The target is a bacterial protein of the glyoxalase/bleomycin resistance protein/dioxygenase superfamily.

Target sequence: MSTTTFTALQPFVPGGADYAASRQLFAALDFVEEWEAGDVCGFRSGPVSFILQDFHDDHFAHNLMLRICVADLDAWWKDMKQRDLETRFPGFRLGEPTDFPWGREVHMIDLAGVCWHIASD

Starting minibinder: MKRYTRRERDLIILEGIAAAMARYEGYAELFMRAGEAYHRAKKEGLSDDEIIQRLFDAIGARPEDRAEYLRKIRERLQ

Backbone model:
């Protein structure tokens, strides 16, 4: 491996007006909270990680989109749908799998308003 | 004259809607709304013009933007 090769990308993601609820949401989505340091915490799911901030800014959150891949999109969606997350976390939205011209995706909106594009790779 | 597949026509439509969306705040929410409208319109078997109108409704497009981007999309579909 080259000494100049990047090994990870960890975006800072706003937690919105209710940081505690956002932490619980990402845990319910099977991210593991690996560390916490005041107004930020680190979440991981396998090779994917991000930093959740106790930070609320509607403009930033509502214009942020992230694309994340899972091994089997339909299996992932069925599992997440069964967890009843939209009821447990008012404001969270989980779309249905849709065949777009560029691929099959599920779109979801977290509690801060960030849109996550879930795709199968 | 080139014939487009259904997929290619949908891509032209969605690219045009995305260009219109770029004029609005809250792109993340608008993208999801457009995706939901597209999903439903496809299940209903709607025409190109009907799909486009559903997508403009989903993003809350202003009348002047609808006129401009409908024309642009139609030109590409010809």
């Amino acid at each position: 491996m080259s000494t100049t090769t990047f090994t990870a990308l960890q975006p800072f993601v706003p937690g919105g007006a209710d940081y505690a609820a956002s932490r619980q949401l990402f845990a319910a989505l099977d991210f593991v909270e690996e560390w916490e340091a005041g107004d930020v915490c680190g979440f991981r799911s396998g090779p994917v990680s991000f930093i959740l901030q106790d930070f609320h800014d509607d403009h930033f959150a509502h214009n942020l989109m992230l694309r994340i891949c899972v091994a089997d999109l339909d299996a992932w969606w069925k599992d997440m749908k069964q967890r009843d997350l939209e009821t447990r976390f008012p404001g969270f939205r989980l779309g249905e799998p849709t065949d777009f011209p560029w691929g099959r995706e599920v779109h979801m909106i977290d509690l801060a308003g960030v849109c996550w594009h879930i795709a199968s790779d | 004259m080139k014939r487009y597949t259904r997929r290619e026509r949908d891509l032209i439509i969605l690219e045009g809607i995305a260009a219109a969306m770029a004029r609005y705040e809250g792109y993340a929410e608008l993208f999801m709304r457009a995706g939901e409208a597209y999903h439903r319109a496809k299940k209903e078997g709607l025409s190109d013009d009907e799909i486009i109108q559903r997508l403009f409704d989903a993003i809350g497009a202003r009348p002047e933007d609808r006129a401009e981007y409908l024309r642009k999309i139609r030109e590409r579909l010809q």

All structures and binding effects here are computed, not measured, and may be mistaken.

The first step makes the substitution Gly35Phe in the starting design, which serves as the initial reference. Gly35, in the binder's second helix, only grazes the target's Thr98 and Phe100. The result is a large predicted loss. The variant cannot be placed reliably on the target, possibly because the helix lies too close to the surface here to admit a ring.

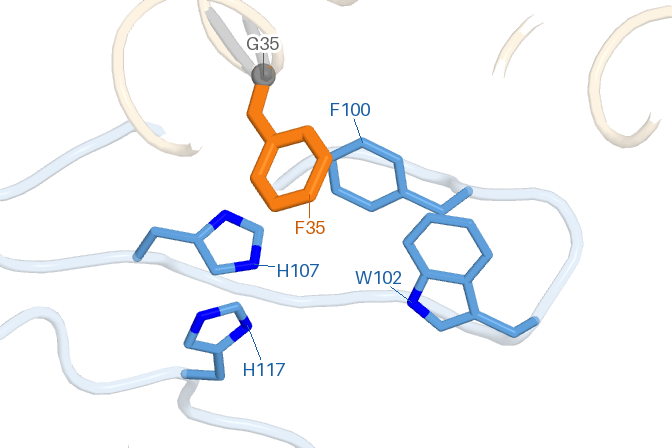
Gly35Phe, with the old residue in gray, the new one in orange and the target's Phe100, Trp102, His107 and His117 in blue. Here and below, any dashes link polar atoms that lie close in one sampled model; the description keeps to bonds found in a majority of the models.

Ala28Leu enlarges a residue near the start of the same helix. The alanine rests against the target's His62 and Cys115, and its backbone hydrogen-bonds to that of His62. This variant is expected to be a much weaker binder. No dependable binding arrangement emerges, which suggests that leucine is too large where the backbones meet.

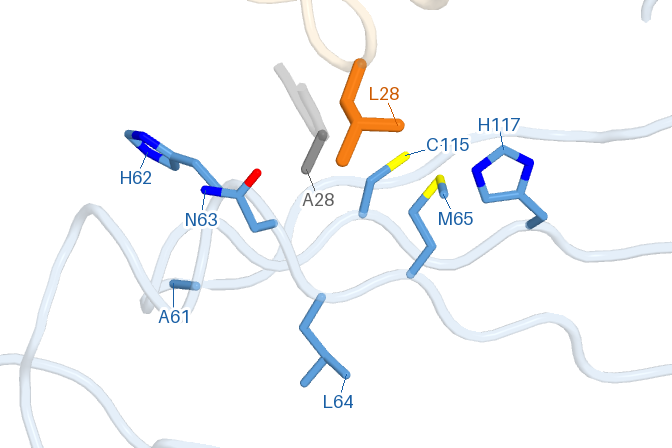
Ala28Leu beside the target's His62, Asn63, Met65 and Cys115.

Ala28Thr puts a smaller, polar branch at that site by the target's His62 and Cys115. Predicted binding is about unchanged, and alanine stays. Threonine keeps the backbone bond and adds hydrogen bonds to the target backbone at His62 and Gly113. These may be offset elsewhere, as the binder's Glu25 and Tyr27 lose their bonds to target Asn63, and its Met32 leaves target His107.

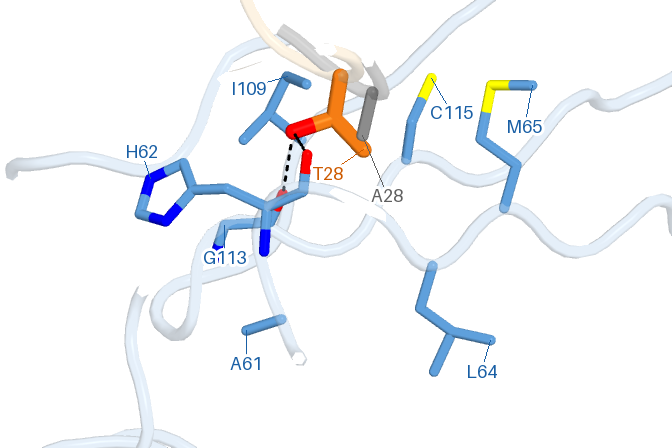
Ala28Thr with the target's His62, Gly113 and Cys115.

Glu25Asp shortens an acidic side chain in the loop before the binder's second helix, where glutamate hydrogen-bonds to the target's His59 and Asn63. The step brings a predicted gain, and the variant becomes the reference. Aspartate has the same partners, so the contacts do not explain the difference, though a shorter chain may cost less to hold still.

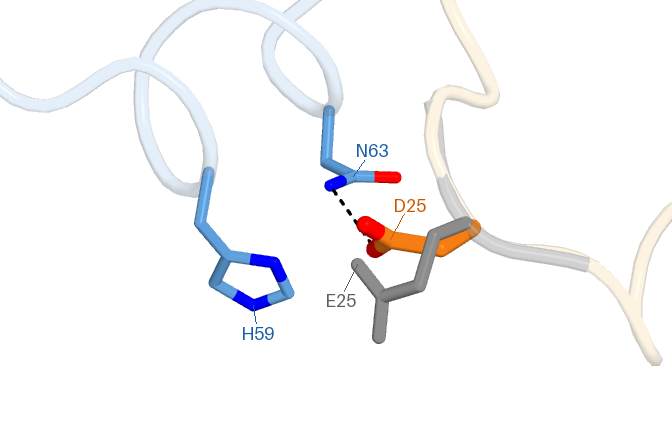
Glu25Asp facing the target's His59 and Asn63.

In the binder's first helix, Arg7Tyr replaces an arginine that lies against the target's Pro101. The variant is expected to be a weaker binder and is set aside. Its position on the target is uncertain, leaving no contacts to interpret. A rigid ring may fit beside this target loop less easily than a flexible chain.

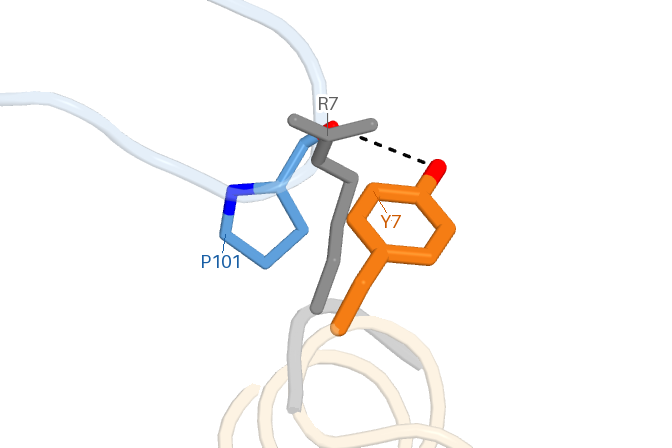
Arg7Tyr next to the target's Pro101.

Ala18Met lengthens a first-helix residue that has no consistent contact with the target. A stronger binder is expected, and Met18 joins Asp25 in the reference. The methionine reaches the target's Trp102, and the likely benefit is that its flexible, nonpolar chain covers aromatic surface beyond the reach of alanine.

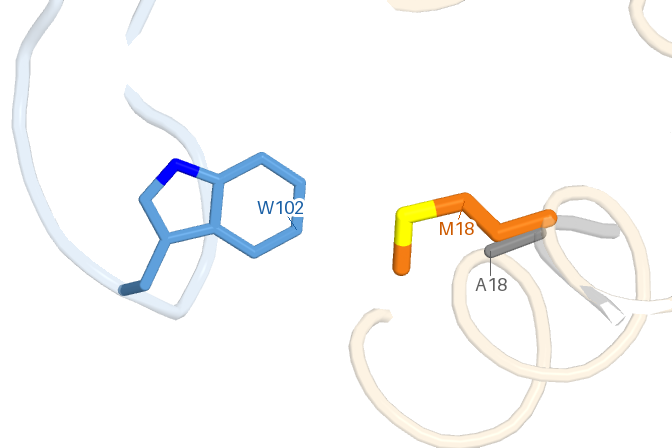
Ala18Met and the target's Trp102.

Phe31Tyr adds a hydroxyl to a second-helix ring nestled among the target's Met65, Trp102, His107 and His117. The outcome is a predicted loss, so phenylalanine remains. Tyrosine loses the contact with Trp102 while keeping the others. The hydroxyl needs both room and a polar partner, and it may shift the ring out of position.

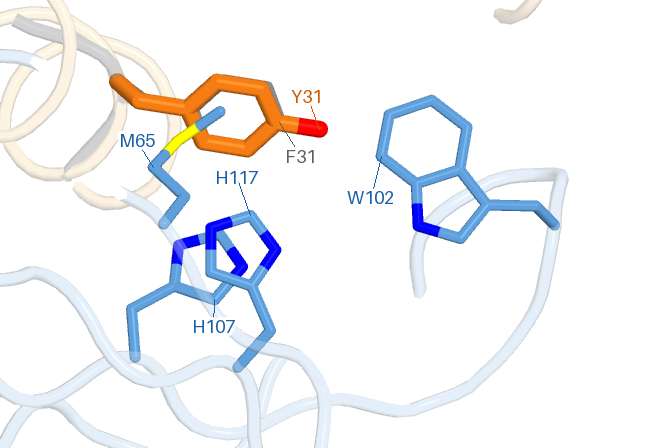
Phe31Tyr among the target's Met65, Trp102, His107 and His117.

The next step, Met32Phe/His39Ala, alters two sites on the second helix. Met32 touches the target's Arg93, His107 and Ile109, while His39 hydrogen-bonds to the target's Glu96 and Thr98 and leans on the latter. The pair gives a large predicted gain, and both substitutions enter the reference.

Phe32 keeps the methionine's partners and also reaches the target's Gly95 and Met108. Ala39 still touches Thr98 but gives up the hydrogen bonds. Elsewhere, binder Ala28 meets target Asn63 and binder Lys43 forms a salt bridge with Glu96, while binder Glu36 loses its bridge to Arg93. Fuller packing by the broad ring is a plausible cause, but neither substitution is tested alone, so the credit cannot be divided.

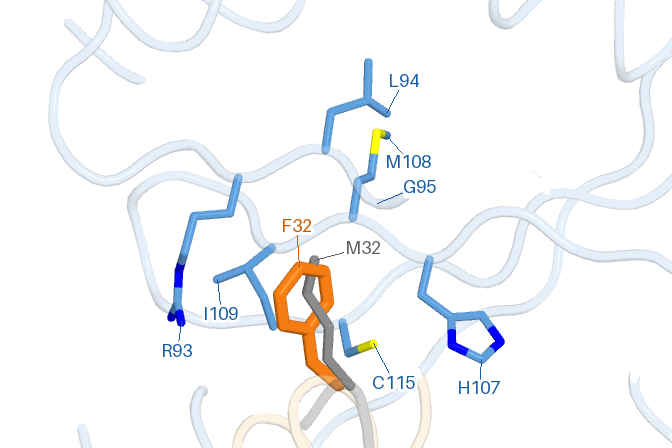
Met32Phe with the target's Arg93, Gly95, His107, Met108 and Ile109.

Ala28Leu is now tried in this reference, where the alanine contacts the target's His62, Asn63 and Cys115. Once again there is a large predicted loss. The variant finds no convincing placement, so the apparent size limit at this position persists despite the substitutions nearby.

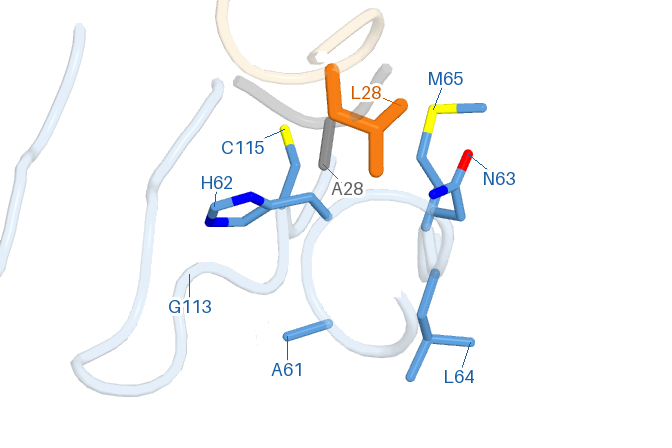
Ala28Leu near the target's His62, Asn63, Gly113 and Cys115.

Asp10Ser removes a charge from the first helix, at a residue that rests on the target's Pro101. Binding is expected to stay much the same, and the reference is kept. Serine also touches Pro101, although the binder's Tyr38 no longer does. The contact at position 10 apparently does not need a carboxylate.

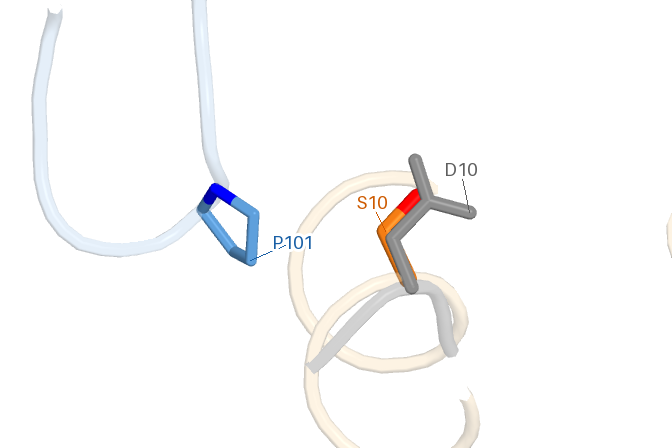
Asp10Ser beside the target's Pro101.

Asp10Gly/Glu29Thr removes that same side chain next to Pro101 and replaces a second-helix glutamate that forms a salt bridge with the target's Arg93. This combination is expected to be a weaker binder and is dropped. Gly10 scarcely reaches Pro101, and Thr29 lacks the salt bridge, instead bonding backbone to backbone with target His62. Among other shifts, binder Glu36 picks up Arg93, and binder Ala28 trades target Cys115 for Met65. The loss could reflect the missing Glu29 charge, glycine's tendency to loosen a helix, or both.

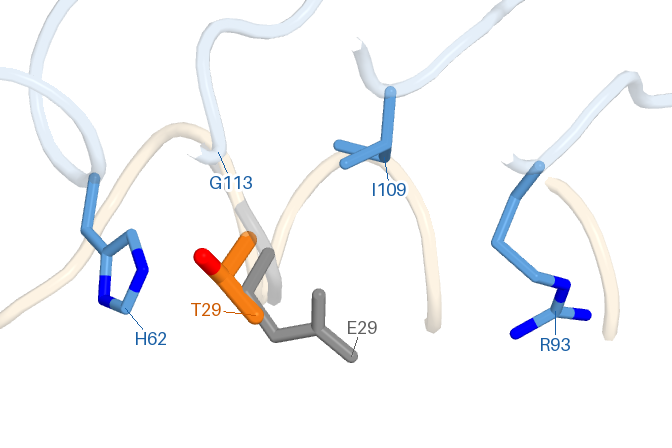
Glu29Thr with the target's His62, Arg93, Ile109 and Gly113.

Tyr27Lys/Gly35Leu also changes two residues. Tyr27 lies on the target's Met65 and bonds through its backbone to His62 and Asn63, while Gly35 just brushes the target's Phe100. The predicted loss is large, and neither substitution is kept. Lys27 preserves the backbone bonds but not the Met65 contact. Leu35 reaches the target's Phe100, Trp102 and His107, while the binder's Phe31 loses Trp102 and His107. Leucine may be crowding out its neighbor, although removing the tyrosine ring could also contribute.

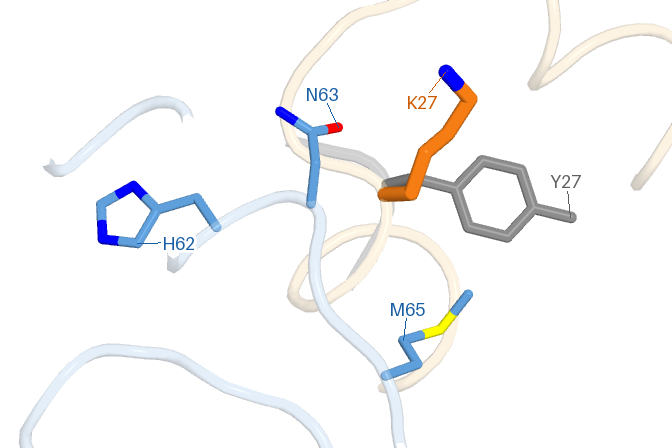
Tyr27Lys by the target's His62, Asn63 and Met65.

Arg7Ser trims an arginine that, in the current reference, both touches the target's Pro101 and hydrogen-bonds to its backbone. No clear change in binding is predicted, and arginine stays. Serine makes only glancing contact with the proline, so the arginine's interactions seem dispensable. The earlier loss with tyrosine therefore probably comes from adding the ring more than from removing the arginine.

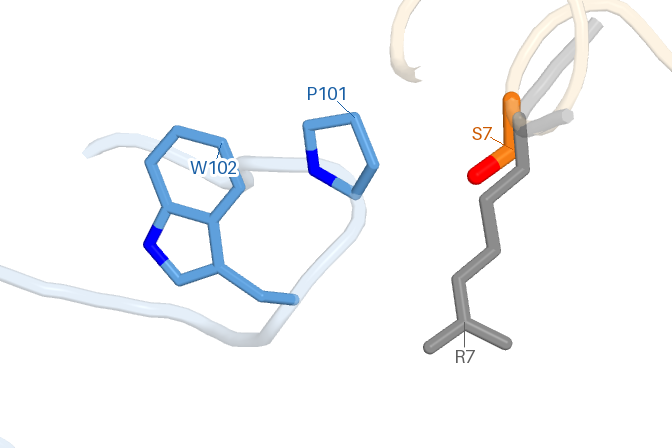
Arg7Ser near the target's Pro101 and Trp102.

Phe32Arg exchanges the ring that contacts the target's Arg93, Gly95, His107, Met108 and Ile109 for a positively charged chain. A much weaker binder is expected, so Phe32 is retained. Of those partners, arginine keeps only Ile109, and the salt bridge from binder Glu29 to Arg93 disappears. Lost packing and a like charge near Arg93 are both likely costs.

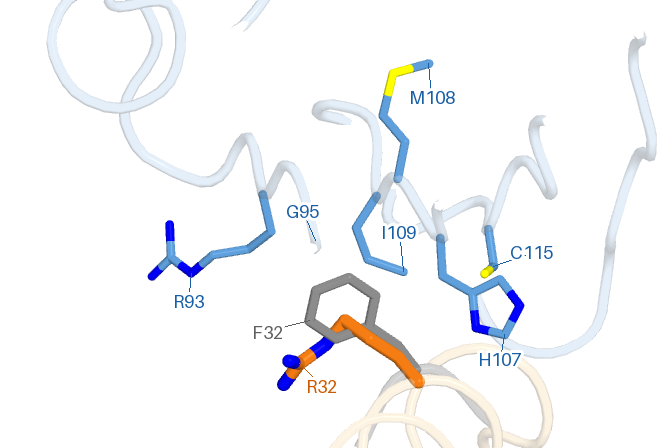
Phe32Arg among the target's Arg93, Gly95, His107, Met108 and Ile109.

Gly35Phe is tried in the current reference, where the glycine lightly touches the target's Phe100. It gives a predicted loss and is not kept. This time the ring can be located, against the target's Phe100, Trp102 and His107. However, the binder's Tyr27, Ala28 and Phe31 lose contact with the target's Met65, Asn63 and Trp102, respectively. As with leucine, bulk here seems to gain local contacts at the expense of the fit along the helix.

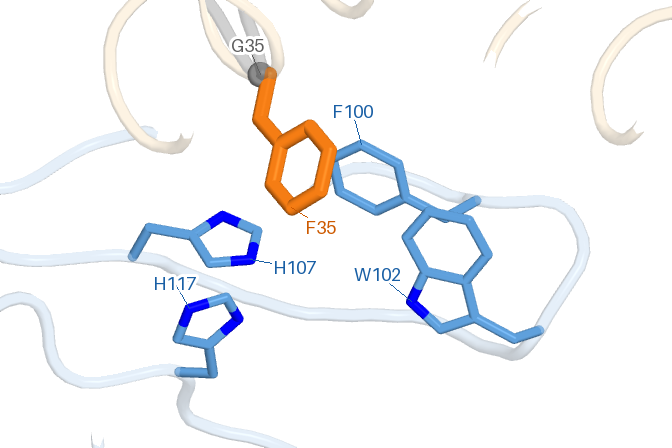
Gly35Phe with the target's Phe100, Trp102, His107 and His117.

Asp10Lys reverses the charge of the first-helix aspartate that sits against the target's Pro101. The predicted effect is about neutral, and the reference stands. Lysine maintains the proline contact, while binder Tyr38 slips off target Thr98. Since acidic, neutral and basic side chains fare alike, charge probably matters little here.

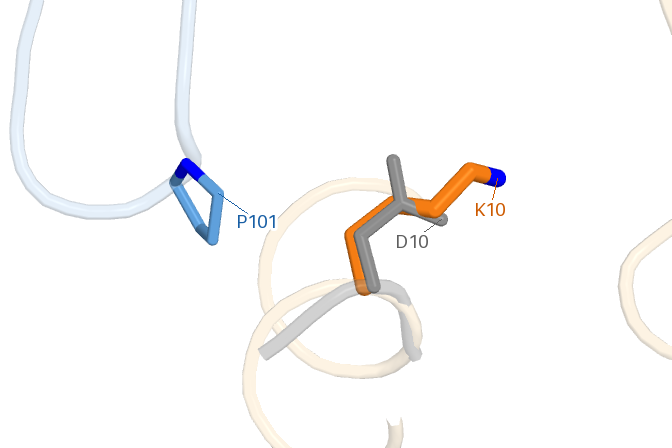
Asp10Lys alongside the target's Pro101.

The best design overall carries Ala18Met/Glu25Asp/Met32Phe/His39Ala. Its interface is modelled with confidence, and it is expected to be a much stronger binder than the start.

Final sequence: MKRYTRRERDLIILEGIMAAMARYDGYAELFFRAGEAYARAKKEGLSDDEIIQRLFDAIGARPEDRAEYLRKIRERLQ

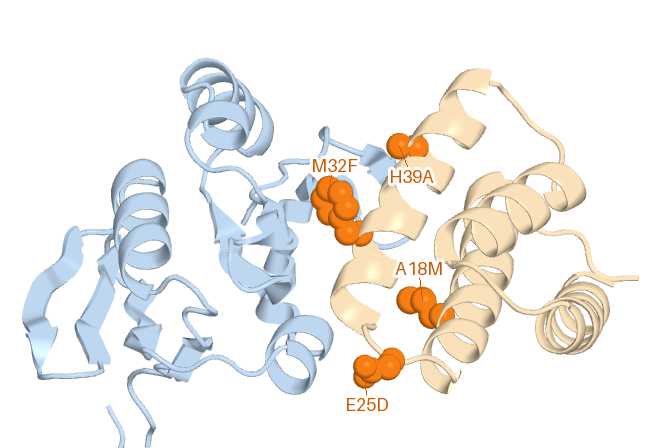
The final complex, with the target in pale blue, the binder in pale orange and the side chains of Ala18Met/Glu25Asp/Met32Phe/His39Ala as orange spheres.

Against this target, the predictions favor a closely seated second helix with nonpolar rings at its center. The binder's Phe31 fits among the target's Met65, Trp102, His107 and His117, and its Phe32, adopted together with Ala39, covers the patch around target Arg93 and Ile109. From the first helix, Met18 adds nonpolar contact with Trp102. Polar contacts border this core: the short acid at binder position 25 bonds to target His59 and Asn63, and the backbone of binder residues 26 to 28 engages target His62 and Asn63. The binder's Tyr27 and Glu29 seem worth keeping, though each is replaced only as part of a pair.

Small residues appear just as important, with glycine favored at binder position 35 and alanine or threonine at 28. Positions 7 and 10 tolerate several polar side chains, with no predicted gain. The predictions argue against bulk at 28 or 35, tyrosine at 7 or 31, and arginine at 32.